Researcher: The target is a DUF6984 domain-containing protein from Delftia, possibly just one domain of it. The site spans several strands and nearby loops, mixing acidic and hydrophobic side chains. The binder is a nanobody, numbered sequentially along its chain.

Target: MSEELPLHDNSARLLRAEEKALLSAMLSQQKKIPDVENRIALARVYDMSDGGMGSIKFVGSDENTLGENLAEASYFDDDGVQVIITVYGDEAGNLYEVDFWRVDFLPLKKYPQPDSLKLVG

Starting binder: QVQLVESGGGLVQAGGSLRLSCAASGFTFYRSAIHWYRQAPGKEREWVAAIVGIDGVTHYADSVKGRFTISRDNAKNTVYLQMNSLKPEDTAVYYCNVKIRYPGAGYDDYWGQGTQVTVSS

Predicted starting complex, target first:
Amino acid sequence: MSEELPLHDNSARLLRAEEKALLSAMLSQQKKIPDVENRIALARVYDMSDGGMGSIKFVGSDENTLGENLAEASYFDDDGVQVIITVYGDEAGNLYEVDFWRVDFLPLKKYPQPDSLKLVG
Amino acid sequence: QVQLVESGGGLVQAGGSLRLSCAASGFTFYRSAIHWYRQAPGKEREWVAAIVGIDGVTHYADSVKGRFTISRDNAKNTVYLQMNSLKPEDTAVYYCNVKIRYPGAGYDDYWGQGTQVTVSS
């Protein structure tokens, strides 16, 4: 238990409204996660130390094995740079992480609105 | 093991052209981006161009748009930077860079040794 410290002393929190909206949009067609809206509403997360790209990790996922991608989307940031967003699950299909990858690895300028997403995949 | 080998640098007159190659191995193009960066003496490393993901979407710094073209040959695992209308200010060591995005908000960041481009006036 004491060996599962958060990265860089980040405190756990609930999802922000914009994060909930993003996940609802990305996971709307997902079959592996029953009760996805309740899971989103109750989920606790850490902010990741990824240089300000906005990635978050679900509390407890460090004890689990990474599974398949549950959803992938992209959008263009405020300066036209592509951002790729991946929702990862663990081997049991539980939420593991939301990864933001701005292709130049600089901080996000604008958090995506759900209607600006291009679902891939 | 990821390996990057640049080639094609050299001395060229202003207005001339060079084609840089980056032979890449040990990874797949899924969840990766290949960049060219450059660094002139006494200056910070500057991003030049990127080719991203399976679709091969390309992006360019404003200073090189219209003159430089990044491309990729998937069969050869090779990325090219075609540099046309070269100017003395393009003089720099050019680096091939691969970033591979992982769960856990991290990435591997692999650099080649660099290839010198010198543009004489």

How do they meet?

Modeller: All structures and binding effects here are computed, not measured. The binder's CDR1 offers Arg31 to target Asp99, and its CDR3 offers Arg101 to target Asp50 and Asp99. Binder Ala33, Val52 and Pro103 rest on target Trp101, Val103 and the Leu66/Tyr88 pair, respectively.

Researcher: Summarise what Y102G+Y107N does to binding.

Modeller: Predicted binding is essentially unaltered, so the starting design stays. In CDR3, Tyr102 only grazes the target, as does glycine, and Asn107 takes over tyrosine's packing on target Phe105. Neither ring seems essential.

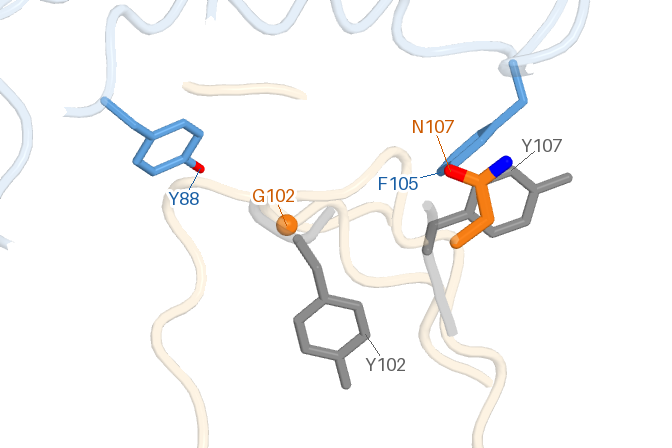
Y102G+Y107N near target Tyr88 and Phe105, with old side chains gray, new ones orange and target residues blue. Dashes in these pictures mark polar contacts in a single prediction; some don't hold up in repeat predictions, and the text doesn't count them.

Researcher: Would H59Y+G104S+Y107N be a step backward?

Modeller: No, a large predicted step forward, making this the best design so far. In CDR2, Tyr59 packs against target Val81, Gln82 and Val103, where histidine makes only glancing contact. Ser104 keeps glycine's backbone hydrogen bond to target Glu97, and Asn107 still meets target Phe105. The larger ring may help, but no single change can be credited.

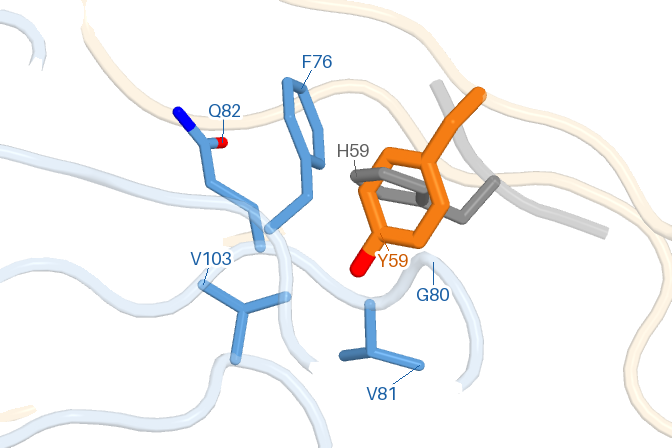
H59Y beside target Phe76, Gly80, Val81, Gln82 and Val103.

Researcher: Tighter or looser with S32T+P103T?

Modeller: Looser, by prediction, so we drop it. Thr32 in CDR1 remains marginal, and Thr103 covers target Leu66 and Tyr88 as proline does. However, binder Arg31 loses a hydrogen bond to target Thr86, and binder Ala33 moves from target Trp101 to Phe105. Proline's rigidity may help position the loops.

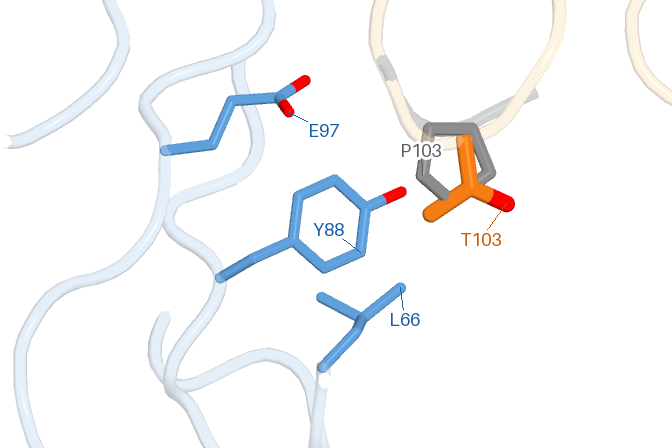
P103T beside target Leu66, Tyr88 and Glu97.

Researcher: My colleague thinks S32A+G53I binds more poorly than the best design so far. Is that true?

Modeller: No, it is predicted to bind more strongly, and we carry it forward. Ala32, like serine, just brushes target Trp101, and position 53 in CDR2 has no lasting contact before or after. The gain looks indirect: binder Tyr30 and Arg31 now reach target Glu72, and binder Ile54 packs on target Ile84.

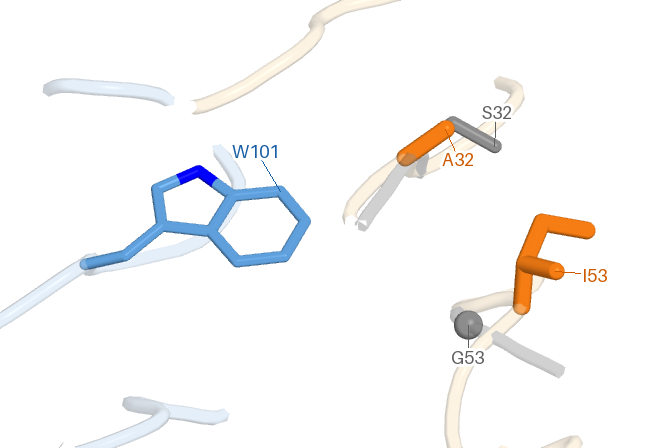
S32A+G53I with target Trp101.

Researcher: What is the binding consequence of A32S+D55N+N107G?

Modeller: Greatly reduced predicted binding, so it is set aside. Ser32 stays peripheral, and Asn55 in CDR2 preserves aspartate's hydrogen bond to target Gln82. Gly107, lacking a side chain, lets go of target Phe105, and the recent contacts of binder Tyr30 and Ile54 vanish. Any of these changes could contribute.

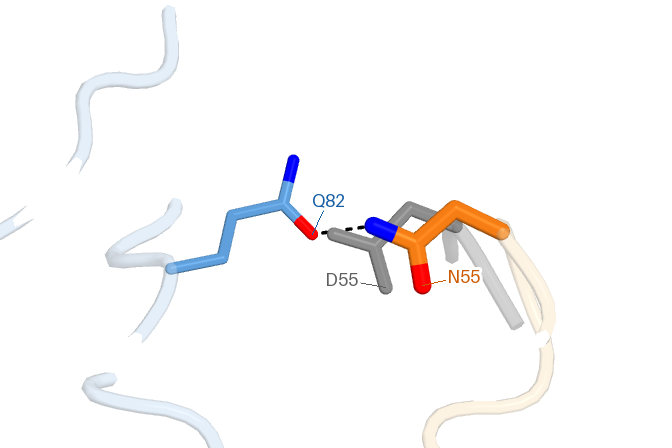
D55N beside target Gln82, with the old binder laid onto the new pose.

Researcher: Is I54R+A105L a step backward?

Modeller: Yes, predicted binding worsens, and we keep neither change. Arg54 trades packing on target Ile84 for a salt bridge with Glu72, while binder Arg31 loses its own bridge there, suggesting competition. In CDR3, Leu105 extends alanine's contact with target Asp50 to Met48 and Ser49, without rescuing the candidate.

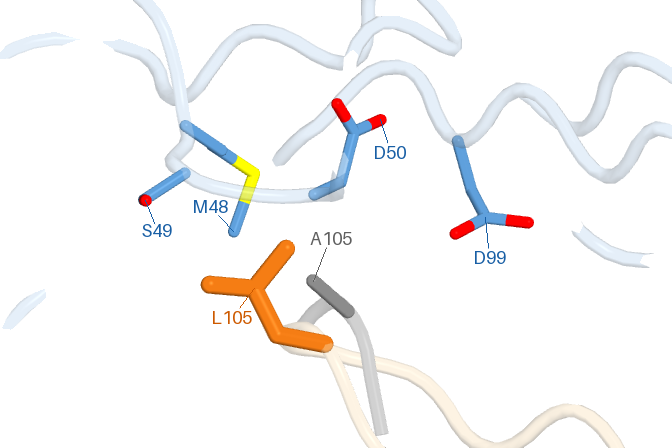
A105L beside target Met48, Ser49, Asp50 and Asp99.

Researcher: Does A33L+R101Y tighten or loosen binding?

Modeller: The prediction is much looser, with no reliable pose, so we discard it. In the best design so far, Ala33 lies against target Trp101, where leucine might not fit. Arg101 bridges target Asp50 and Asp99 and hydrogen-bonds to Ser55 and the Phe100 backbone. Neutral tyrosine cannot supply those salt bridges.

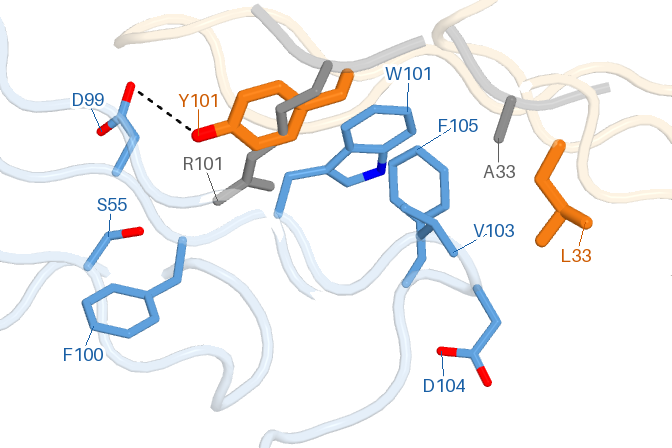
A33L+R101Y with target residues including Ser55, Asp99, Phe100 and Trp101.

Researcher: Is my colleague right to expect poorer binding from Y30S+V52T?

Modeller: No, predicted binding is comparable, and the best design so far stands. Ser30 gives up tyrosine's hydrogen bonds to target Asn69 and Glu72. Thr52, valine's polar counterpart, swaps packing on target Val103 for packing and a hydrogen bond with Gln82. These effects may cancel, or each may be small.

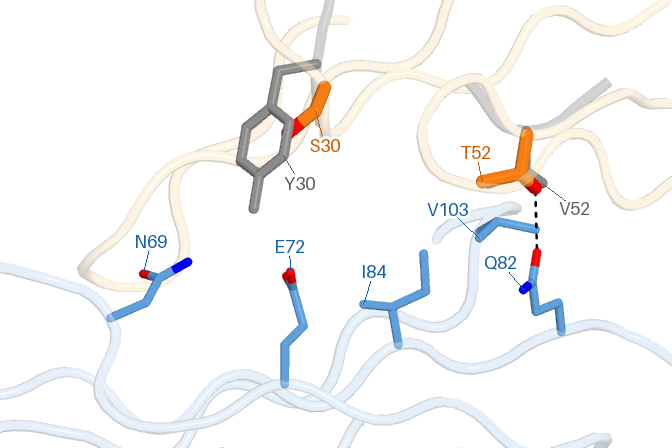
Y30S+V52T with target Asn69, Glu72, Gln82, Ile84 and Val103.

Researcher: Sum up the effect of H35G+R101L.

Modeller: Sharply reduced predicted binding and no dependable pose, so it goes no further. Glycine removes the CDR1 histidine that hydrogen-bonds to the backbone of target Val103 and packs on Asp104. Leucine probably suits the target's two aspartates poorly, offering neither arginine's charge nor its hydrogen bonds.

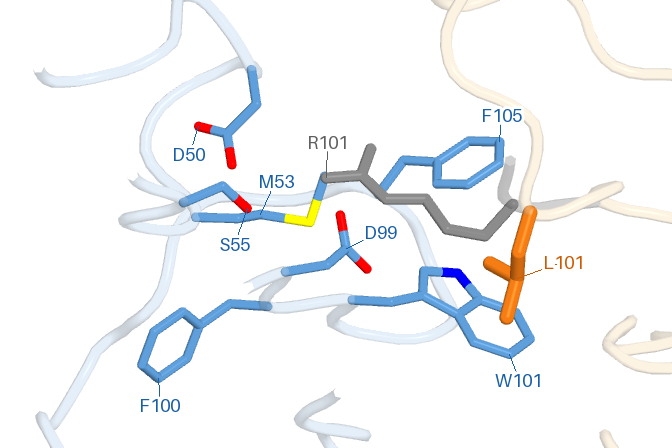
R101L laid onto the earlier design's pose, near target Asp50, Ser55, Asp99 and Trp101.

Researcher: Would Y30S+V57I set the binder back?

Modeller: Yes, it is predicted to bind less well, and is not kept. Ser30 again forfeits tyrosine's hydrogen bonds. In CDR2, Val57 packs on target Phe76 and Gln82, which the larger isoleucine only skims. Since Y30S is tolerated alongside V52T, suspicion falls on Ile57, though that is not proof.

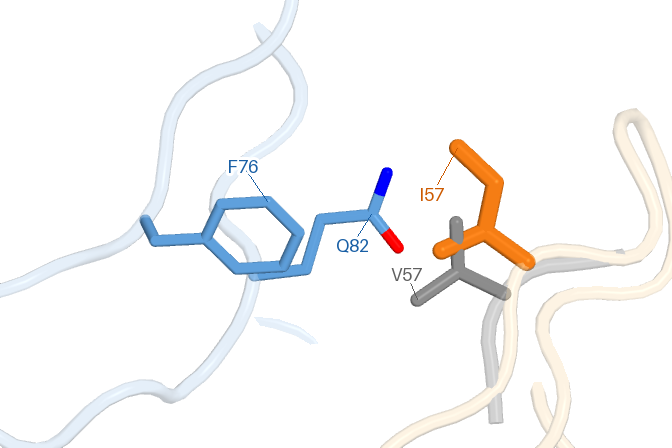
V57I beside target Phe76 and Gln82.

Researcher: Tighter or looser after R31L+V57M+R101Y?

Modeller: Far looser in the model, with a shifted pose, so we leave it. Leu31 keeps packing on target Trp101 but loses arginine's salt bridges to Glu72 and Asp99 and hydrogen bonds to Thr86 and Tyr88. Met57 leaves target Phe76 and Gln82. Tyr101 hydrogen-bonds to target Asp99 and packs nearby, apparently a poor substitute for charge pairing.

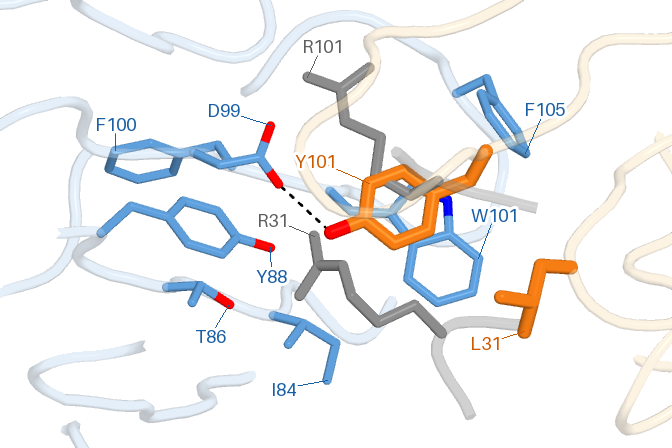
R31L+R101Y with target residues including Thr86, Tyr88, Asp99 and Trp101.

Researcher: My colleague suspects F29S+Y59H weakens binding. Your opinion?

Modeller: It is predicted to strengthen it, and becomes the best design so far. Position 29 in CDR1 has no stable contact either way. Tyr59 packs on target Val81 and Val103, whereas the restored histidine now packs on Phe76, Val81 and Gln82 and hydrogen-bonds to Gln82 and the Gly80 backbone. Binder Ile54 gains target Val120, while binder Tyr30 releases target Glu72. Histidine's fit seems to depend on the surrounding changes, though Ser29 may contribute indirectly.

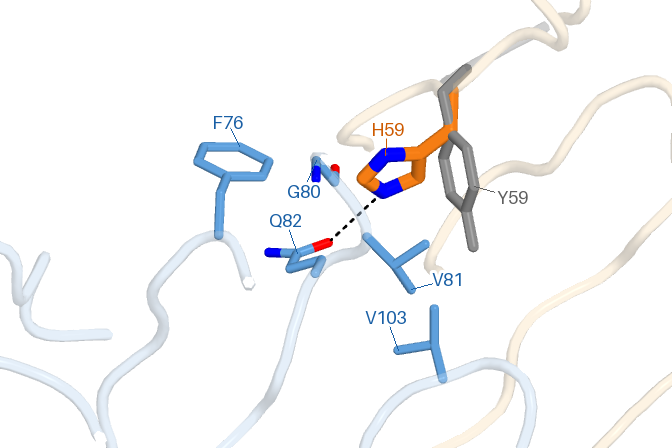
Y59H beside target Phe76, Gly80, Val81, Gln82 and Val103.

Researcher: Summarise the outcome of Y30F+P103D.

Modeller: Reduced predicted binding, so it is not adopted. Position 30 makes no persistent contact with either ring. Asp103 abandons proline's packing on target Leu66 and Tyr88 and puts a negative charge near Glu97, where repulsion is likely.

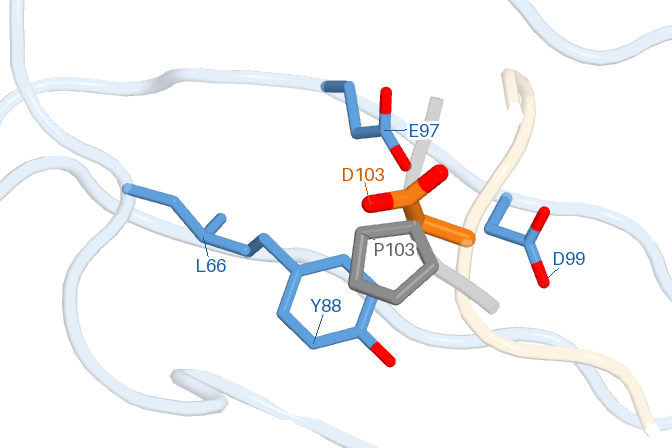
P103D beside target Leu66, Tyr88, Glu97 and Asp99.

Researcher: Would Y30D+H35Y+R101Y be a step backward?

Modeller: Yes, a large one in the predictions, and we reject it. No trustworthy pose emerges, so new contacts are unknown. Tyr30 has little contact to lose, but replacing His35 and Arg101 disturbs the bond to target Val103's backbone and removes salt bridges to Asp50 and Asp99. Asp30 also adds negative charge to a binder facing an acidic site.

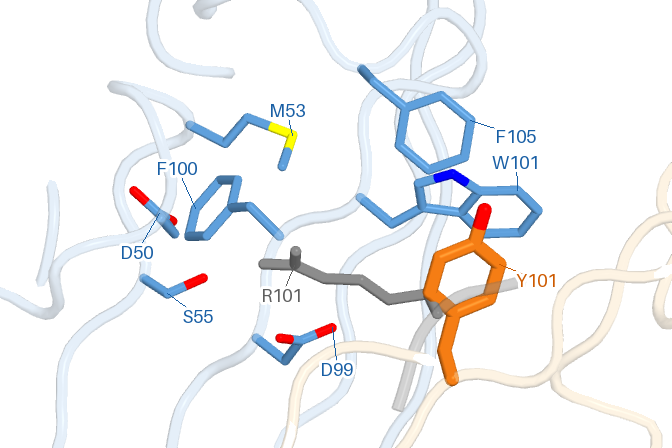
R101Y with target residues including Asp50, Ser55, Asp99 and Trp101.

Researcher: And V52Q+P103I, tighter or looser?

Modeller: Much looser, as modelled, so it is dropped. The longer Gln52 touches target Val103 and Asp104 instead of Gln82 and Val103. Ile103 retains target Tyr88 but loses Leu66. The pose moves, and binder Arg31 parts from target Glu72, Thr86 and Tyr88, which may explain much of the loss.

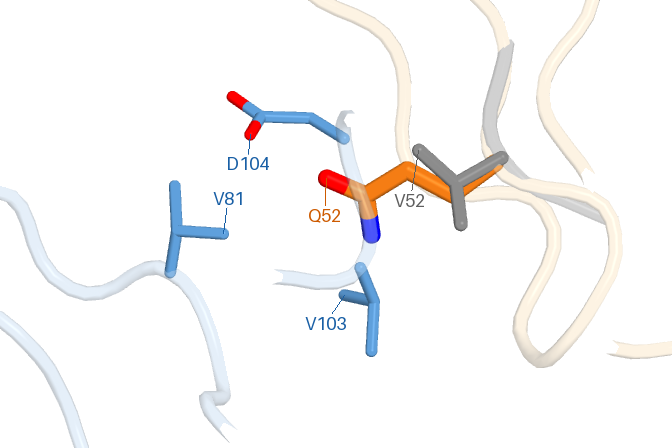
V52Q near target Val81, Val103 and Asp104, with the old binder laid onto the new pose.

Researcher: Is my colleague correct that A105I+N107V binds more poorly?

Modeller: Yes, far more poorly by prediction, so we keep neither change. Ile105 loses alanine's packing on target Asp50 and hardly reaches Met48, while Val107 adds Asp50 to asparagine's contact with Phe105. The binder shifts, separating its Arg31 from target Glu72 and Thr86, and its Ala33 from target Trp101. These branched side chains may be hard to accommodate in CDR3.

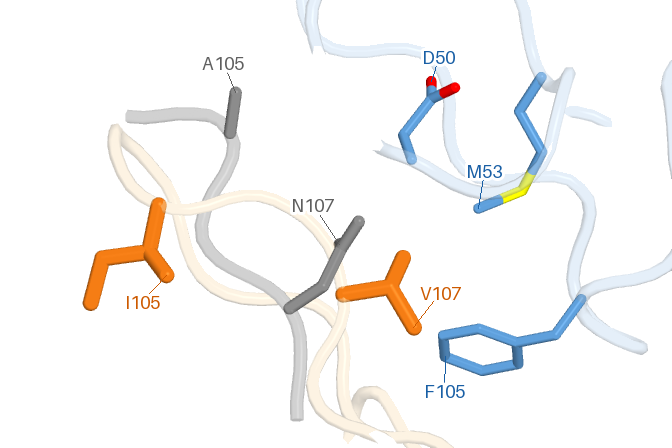
A105I+N107V near target Asp50, Met53 and Phe105, with the old binder laid onto the new pose.

Researcher: Which design is best overall?

Modeller: The one carrying F29S+S32A+G53I+G104S+Y107N, with His59 restored. It is predicted to bind far better than the start, with a confidently modelled interface.

Final binder: QVQLVESGGGLVQAGGSLRLSCAASGFTSYRAAIHWYRQAPGKEREWVAAIVIIDGVTHYADSVKGRFTISRDNAKNTVYLQMNSLKPEDTAVYYCNVKIRYPSAGNDDYWGQGTQVTVSS

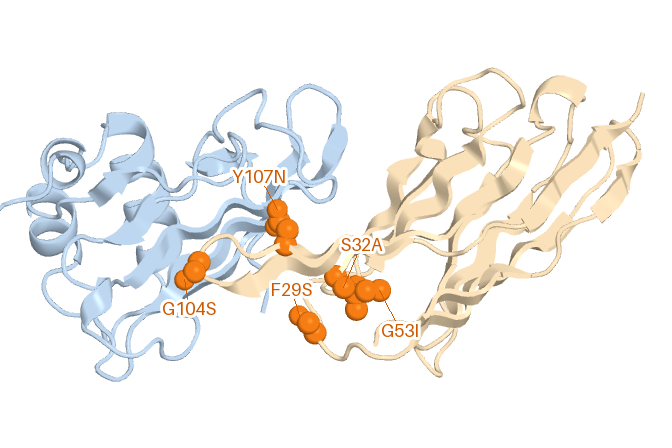
The final complex, with the target pale blue, the binder pale orange and side chains differing from the start as orange spheres.

Researcher: What does this target want from a binder?

Modeller: The predictions favor arginines at binder positions 31 and 101, pairing with target Glu72, Asp99 and Asp50. Every candidate replacing Arg101 fares far worse, though always with other changes present. They also favor a small Ala33 against target Trp101, His35 at the target's Val103 backbone, and rigid Pro103 over target Leu66 and Tyr88. Around target Gln82, they favor compact side chains at binder positions 52 and 57, with His59 supplying packing and hydrogen bonds in this setting. Binder Ile54 packs near target Val120, and Asn107 on target Phe105.

The predictions argue against negative charge near target Glu97, bulk at binder position 105, and changes that gain local contacts while pulling binder Arg31 from its partners.